Interviewer: A glutamate sits in a loop of our target, a DUF3870 domain-containing protein from Eubacteriales, with nanobody side chains gathered around it.

The target sequence is: MDYSPDTVFITGQARPAKEDAISLVHGVFYLGLIVDRKTGRIEDAQCNTILPMTDRFVHSLIVGKRLVEDMEELEKIIRSRYFALTQRALLASLKDARNQYLNLCRREEKI

The starting nanobody is: QVQLVESGGGLVQPGRSLRLSCAASGYTVRTNYNAWYRQAPGKQRELVASIHPGGYTYYADSVKGRFTISRDNGKNTVYLQMNSLKPEDTAVYYCNVDLKGYWGQGTQVTVSS

Predicted structure:
Amino acid sequence: MDYSPDTVFITGQARPAKEDAISLVHGVFYLGLIVDRKTGRIEDAQCNTILPMTDRFVHSLIVGKRLVEDMEELEKIIRSRYFALTQRALLASLKDARNQYLNLCRREEKI
Amino acid sequence: QVQLVESGGGLVQPGRSLRLSCAASGYTVRTNYNAWYRQAPGKQRELVASIHPGGYTYYADSVKGRFTISRDNGKNTVYLQMNSLKPEDTAVYYCNVDLKGYWGQGTQVTVSS
């Protein structure tokens, strides 16, 4: 499935505690997002967890939400449903991605 | 040093309109995320409307079609035009900038017959 030309690829990352890193491919929590450039809506998501089930579950929780306007809702959902050692890393990576999205919006502003 | 001053609130009858203003200093409205929140007594603060750096606007479902967020970059001011006001819109309205802790003191809007 091709992504709309209106979408962009944005990443977020976070360093987990040493013990939490064992569940990650490269020891850093890395979150890839396909985001609607205009609205900030998450269209697709993938993280670097070892288990494909974890990736699918995280995807199911966050796709369809807006990075900016829905962040509080995302925090509540993740805290209540994502009981993994990487919970805080996932939340931090989403906030990192939000910052990258807002920076993109600023850079795209014309003179 | 960022300062935000909200104004334009008041007591109005249902169906009437109000225009809220948020005058900003120490901060540029054009290049940042600006939002209006409201808090009714006994309820959590909720996002009402926002305008992204690129100009995209967002509205909560409860106000969509009735409220309009805008900005005047020359005056460094963000506005909230509130039409067809309902008693459920009664709250203290706050402007907020860049999702930070920069909040004004709020302006009371009361919609009552």

What surrounds that glutamate?

Designer: It is Glu69, hydrogen-bonded by the binder's Tyr33, Ser50 and His52. Nearby lie the target's Lys38, Thr39 and a helical stretch from Arg98 to Lys110. All structures here are computed, and each edit's effect is inferred from predictions rather than measured. Numbering is sequential along each chain, and the best design so far is our template.

Interviewer: Would the nanobody bind better or worse after Tyr58Leu?

Designer: Worse, in the prediction. This CDR2 tyrosine lies against the target's Arg66 and Glu69. Leucine keeps Glu69 but trades Arg66 for Thr39, perhaps a poor exchange on this template.

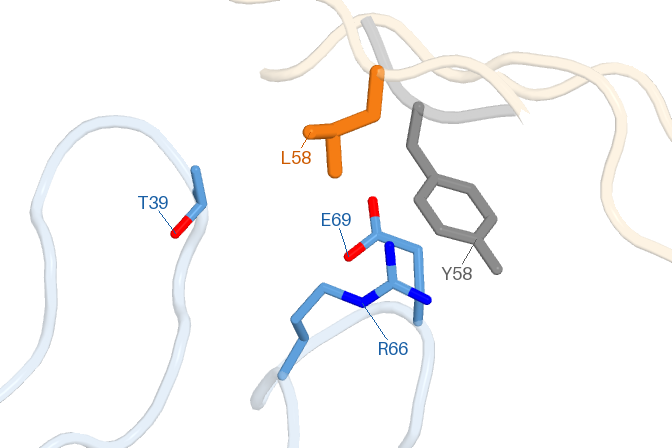
Tyr58Leu, with the old side chain gray, the new one orange, and the target's Thr39, Arg66 and Glu69 blue. Dashes in these pictures mark polar contacts in a single prediction; the text follows the consensus of the predictions, so the two can differ.

Interviewer: Will Arg30Pro, in CDR1, let it engage the target more strongly?

Designer: No, about as strongly, by prediction. Arginine forms a salt bridge with the target's Glu109, which proline only grazes. That bridge seems to contribute little, so the template stays.

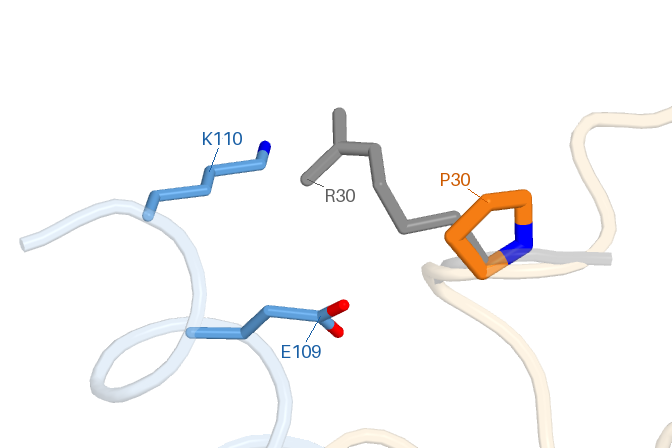
Arg30Pro beside the target's Glu109 and Lys110.

Interviewer: Sort Tyr33Phe: stronger binder, weaker binder, or no change?

Designer: A weaker binder, as modelled. The CDR1 ring still contacts the target's Val68 and Leu102, but now rests against Glu69 without a hydrogen bond. An aromatic ring this close to a carboxylate may need its hydroxyl.

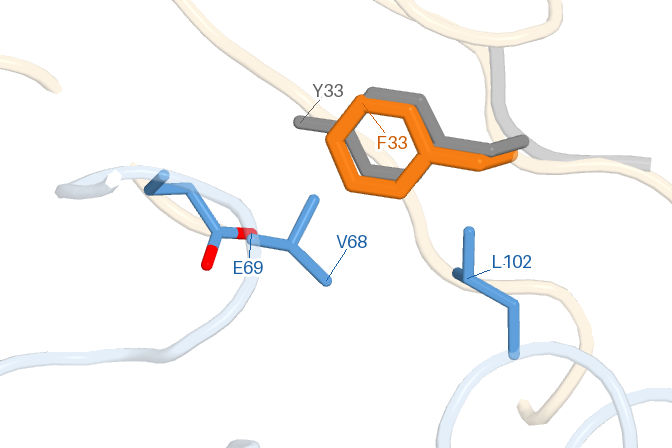
Tyr33Phe with the target's Val68, Glu69 and Leu102.

Interviewer: Better or worse with Thr31Asn, Gly54Arg and Tyr58Val together?

Designer: Worse, the prediction suggests. Asn31 touches the target's Glu109 but loses threonine's backbone hydrogen bond to Arg106. Arg54 meets the target's Cys105 and pairs with Glu108, yet approaches the similarly charged Arg37. Val58 keeps tyrosine's partners. No single replacement can be blamed.

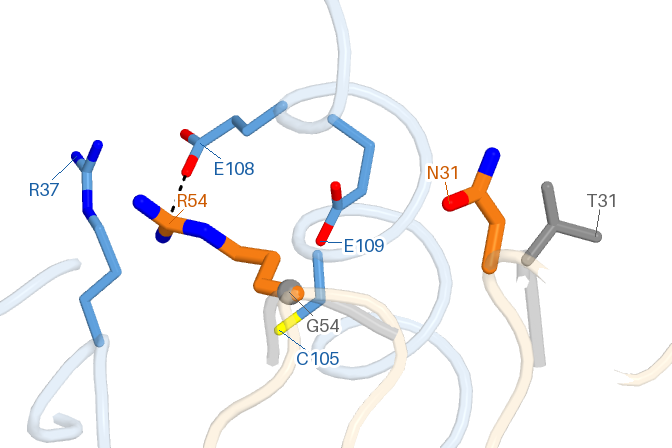
Gly54Arg and Thr31Asn with the target's Arg37, Cys105, Glu108 and Glu109.

Interviewer: Does Pro53Glu strengthen engagement?

Designer: No, predicted binding is far weaker. This CDR2 proline nestles against Cys105 and Arg106 on the target helix, and the variant finds no reliable placement. A flexible, charged residue plausibly spoils both the loop's shape and that close fit.

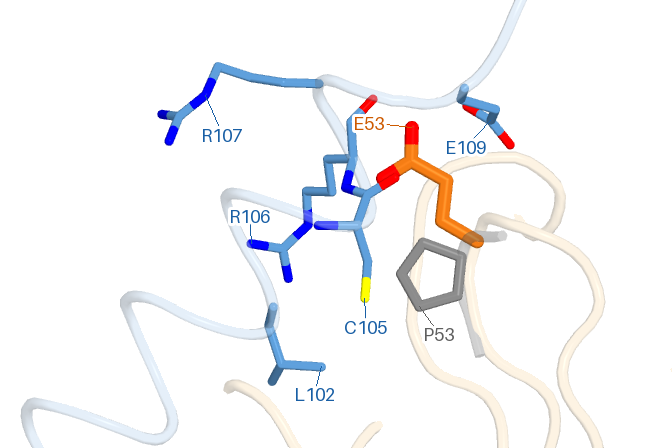
Pro53Glu laid onto the earlier design's pose, near the target's Leu102, Cys105, Arg106 and Glu109.

Interviewer: Which bin for Tyr33Asp: stronger, weaker or unchanged?

Designer: Much weaker, as computed, with no dependable binding mode. Aspartate would remove the ring from the target's Val68 and Leu102 and put a negative charge near Glu69. Both are likely costs.

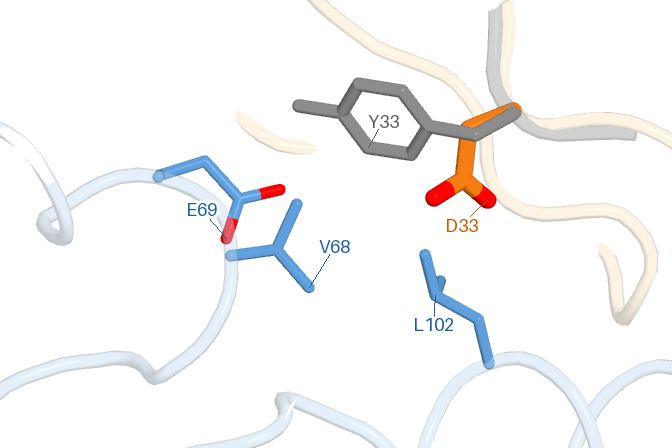
Tyr33Asp laid onto the earlier design's pose, with the target's Val68, Glu69 and Leu102.

Interviewer: Would binding be better or worse after His52Arg?

Designer: Better, the model predicts. Histidine only hydrogen-bonds to Glu69. Arginine makes a salt bridge there, bonds to the target backbone at Lys38 and Thr39, and lies against Tyr101 and Leu102. Its length and charge appear to tie the loops and helix together.

Elsewhere, the binder's Gly54 backbone bonds to Glu109, Tyr56 to Glu108, and Lys100 pairs with Glu72. Its Tyr56 leaves Thr39, and its Asp98 loses a salt bridge to Arg106. This design becomes the template.

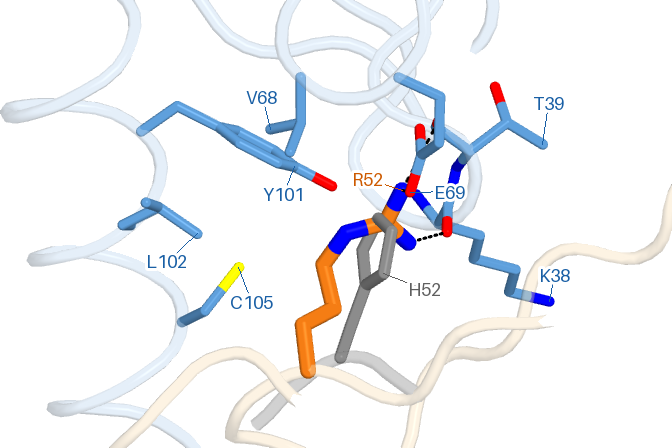
His52Arg among the target's Lys38, Thr39, Glu69, Tyr101 and Leu102.

Interviewer: Will Thr31Trp make it engage more strongly?

Designer: Yes, more strongly in the model. The CDR1 backbone keeps its hydrogen bond to the target's Arg106, while the broad indole adds packing against Glu109, probably the source of the gain. The binder's Arg30 also pairs with Glu109 again. We carry Trp31 forward.

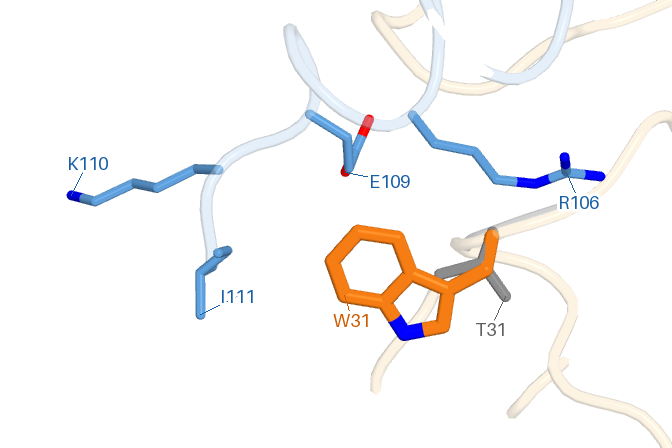
Thr31Trp with the target's Arg106, Glu109, Lys110 and Ile111.

Interviewer: How would you classify Tyr56Leu?

Designer: As a far weaker predicted binder. In CDR2, leucine still touches the target's Lys38 but cannot make tyrosine's hydrogen bond to Glu108, while the binder's Arg52 picks up Cys105. The flat ring may suit lysine's long chain better, though these contacts hardly explain so large a drop.

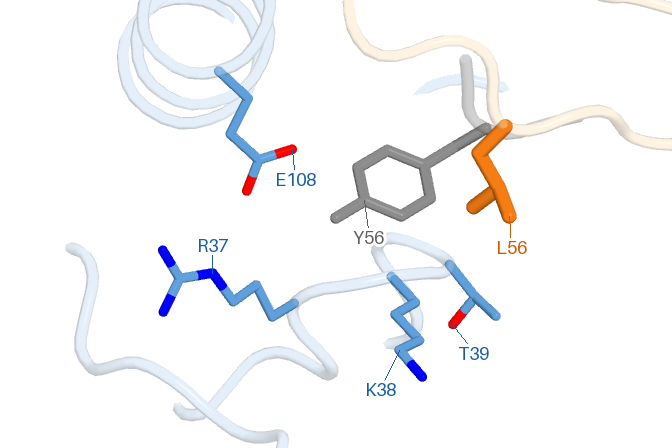
Tyr56Leu with the target's Arg37, Lys38, Thr39 and Glu108.

Interviewer: Better or worse after combining Tyr33Leu, Asp98Asn and Leu99Gly?

Designer: Better, by prediction. Leu33 keeps contact with the target's Val68 and Glu69, without the hydrogen bond. In CDR3, Asp98 has no steady partner, whereas Asn98 touches Leu102 and makes a backbone hydrogen bond with the target's Arg98. Gly99 gives up leucine's packing on those same target residues.

The binder's framework Tyr37 now bonds to Glu69's backbone, Ser50 presses against Glu69, and Trp31 against Arg106. Lost are Arg52's packing on Tyr101, Tyr58's on Glu69, and Tyr56's bond to Glu108. Smaller side chains may let the surfaces settle differently, but the credit belongs to the set, which all enters the template.

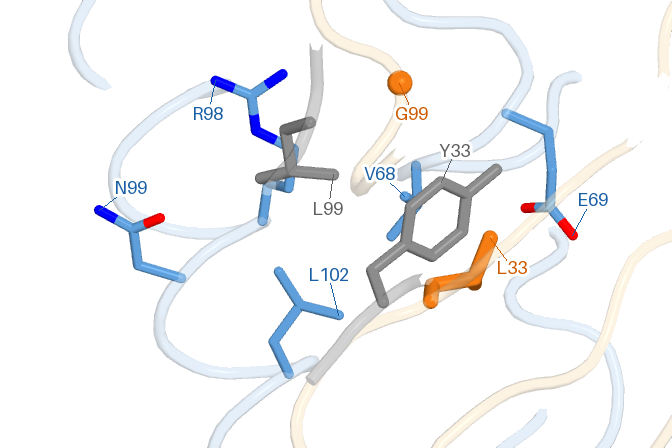
Tyr33Leu and Leu99Gly with the target's Val68, Glu69, Arg98 and Leu102.

Interviewer: Does Ser50Trp give stronger engagement?

Designer: No, far weaker is the prediction, and the complex has no convincing arrangement. This small CDR2 serine sits against Glu69 and hydrogen-bonds to it. Tryptophan probably cannot fit there.

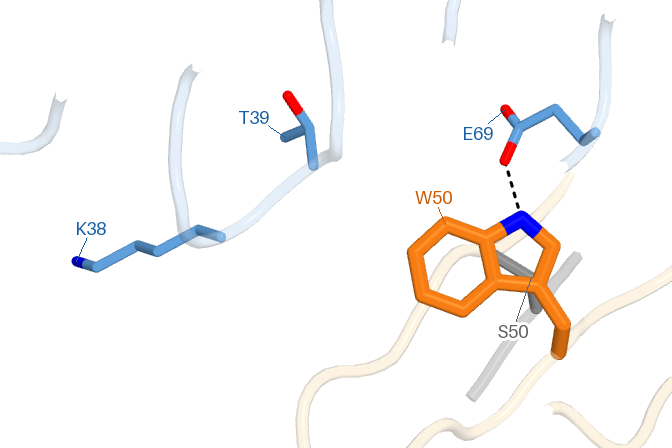
Ser50Trp with the target's Lys38, Thr39 and Glu69.

Interviewer: Where does Tyr58Leu fall on the current template?

Designer: Under no change in predicted binding. Leucine again exchanges the target's Arg66 for Thr39. The binder's Tyr56 also gains Thr39, while Trp103 stops packing against Glu72. Tyr58 has already left Glu69 in this template, so it may matter less than before. We keep the tyrosine.

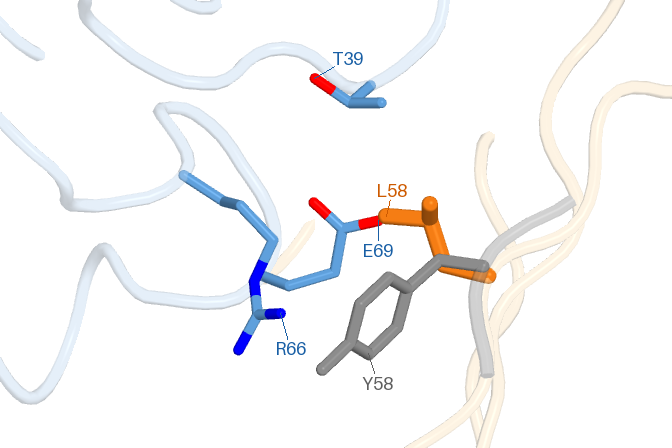
Tyr58Leu with the target's Thr39, Arg66 and Glu69.

Interviewer: Would Pro53Phe, Tyr56Trp and Asn98Pro together bind better or worse?

Designer: Far worse, as modelled, and no trustworthy complex emerges. Larger rings replace the residues facing the target's Cys105, Arg106 and Lys38, while proline constrains the CDR3 backbone where it bonds to the target's Arg98. Crowding or loop distortion could be responsible, but the effects cannot be separated.

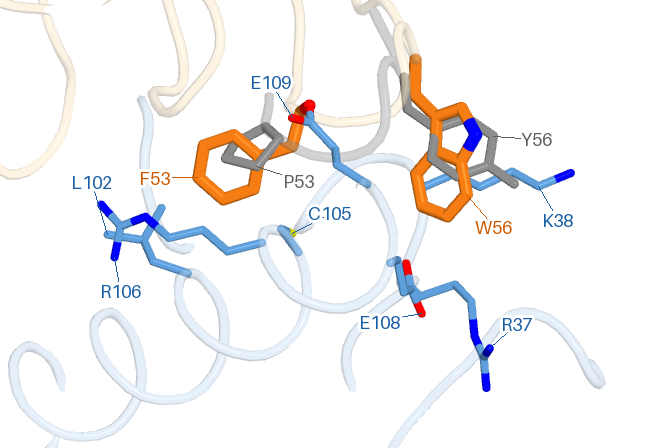
Pro53Phe and Tyr56Trp with the target's Lys38, Cys105, Arg106 and Glu108.

Interviewer: Will Leu33Gly tighten the interaction?

Designer: No, it is expected to be much weaker, with the binder's position left uncertain. Glycine leaves no side chain against the target's Val68 and Glu69. Alongside the aspartate result, that suggests this spot needs nonpolar bulk.

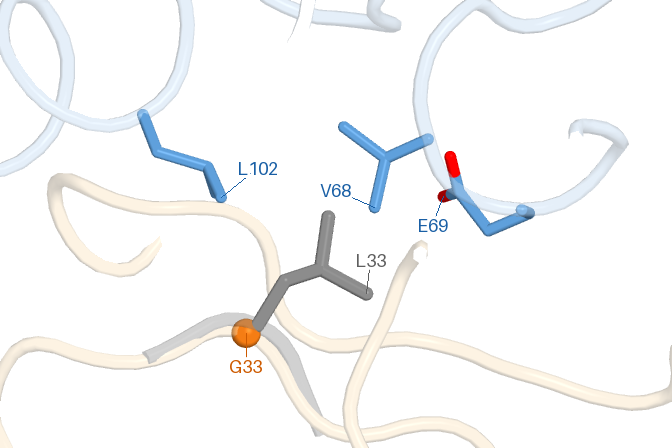
Leu33Gly laid onto the earlier design's pose, with the target's Val68, Glu69 and Leu102.

Interviewer: Stronger, weaker or no change for Asn98Asp?

Designer: No change is predicted. Aspartate keeps the backbone hydrogen bond with the target's Arg98 and the contact with Leu102, and the binder's Lys100 no longer sits close to that like-charged arginine. This reversal suggests asparagine itself is not what drives the earlier combined gain. The template retains Asn98.

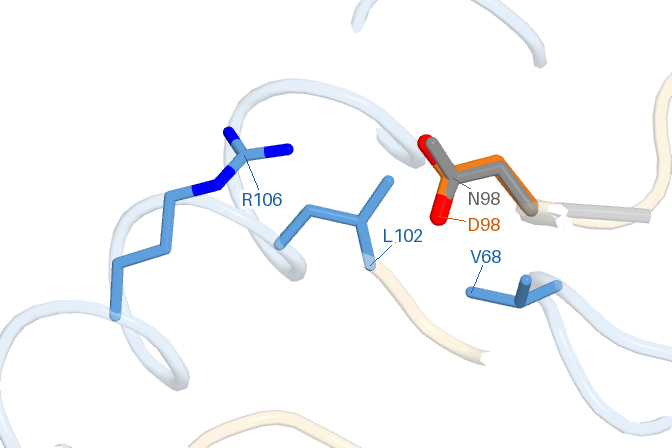
Asn98Asp with the target's Val68, Leu102 and Arg106.

Interviewer: Is binding better or worse with Tyr58Glu?

Designer: Neither, it should be similar according to the model. Tyrosine rests on the target's Arg66, while glutamate touches Thr39 and forms salt bridges with Arg41 and Arg66. However, the binder's Trp103 loses its hydrogen bond and packing with Glu72. Gains and losses may cancel, and the template stands.

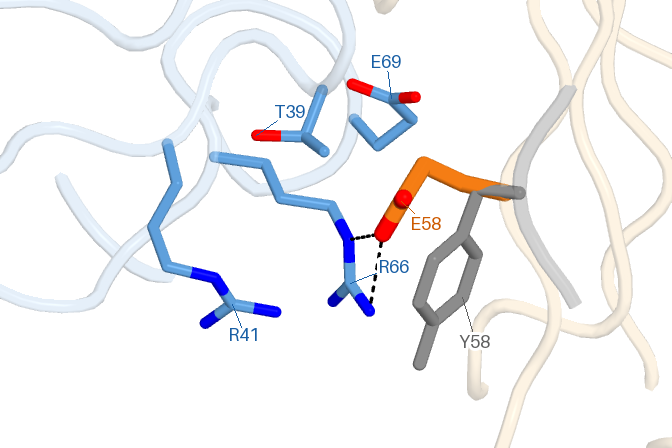
Tyr58Glu with the target's Thr39, Arg41, Arg66 and Glu69.

Interviewer: Does Trp31Gly let it engage more strongly?

Designer: No, less strongly, as computed. The backbone bond to the target's Arg106 survives, but the indole's packing across Arg106, Glu109 and Lys110 disappears. The binder's Arg52 also loses Cys105, and Gly54 its bond to Glu109. The ring itself seems to help seat the binder, so it stays.

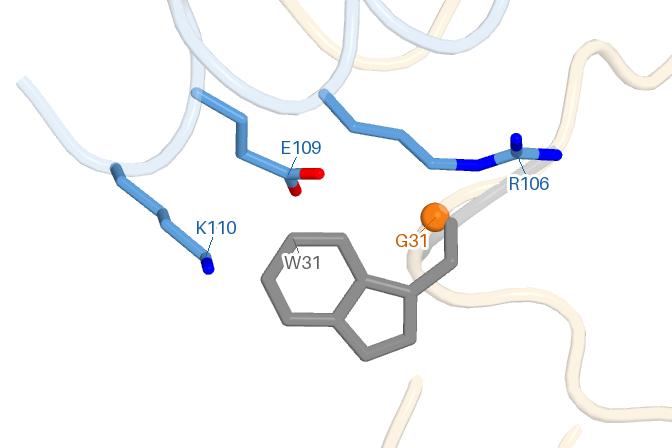
Trp31Gly with the target's Arg106, Glu109 and Lys110.

Interviewer: Which design comes out best overall?

Designer: The one carrying Thr31Trp, Tyr33Leu, His52Arg, Asp98Asn and Leu99Gly. It is predicted to bind far better than the starting nanobody, with a confidently modelled interface.

Its sequence is: QVQLVESGGGLVQPGRSLRLSCAASGYTVRWNLNAWYRQAPGKQRELVASIRPGGYTYYADSVKGRFTISRDNGKNTVYLQMNSLKPEDTAVYYCNVNGKGYWGQGTQVTVSS

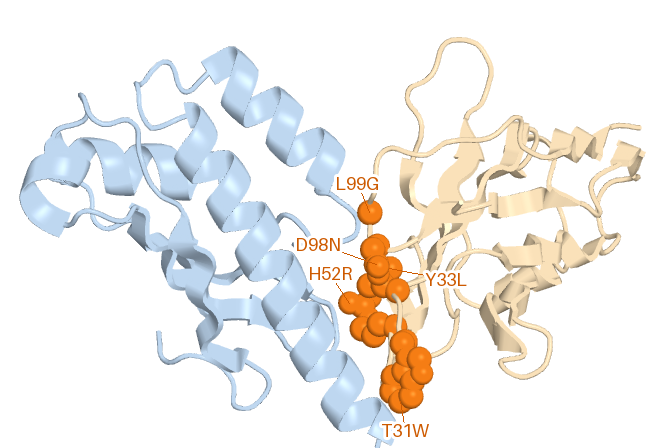
The whole final complex, with the target pale blue, the binder pale orange, and side chains that differ from the start as orange spheres.

Interviewer: What does this target want from a binder?

Designer: Around the target's Glu69, the predictions favor a long, positive arginine at binder position 52, a small, polar serine at 50, and nonpolar bulk at 33, where leucine works in combination with the CDR3 replacements. Along the target helix, they favor a broad tryptophan at 31 and a compact proline at 53. Tyrosine at 56 is preferred beside the target's Lys38.

Binder positions 30 and 98 tolerate the single replacements tried, as does 58 on the later template, and a salt bridge alone promises no gain. The predictions argue against acids at 33 or 53, a bulky residue at 50, leucine at 56, and stripping 31 or 33 down to glycine.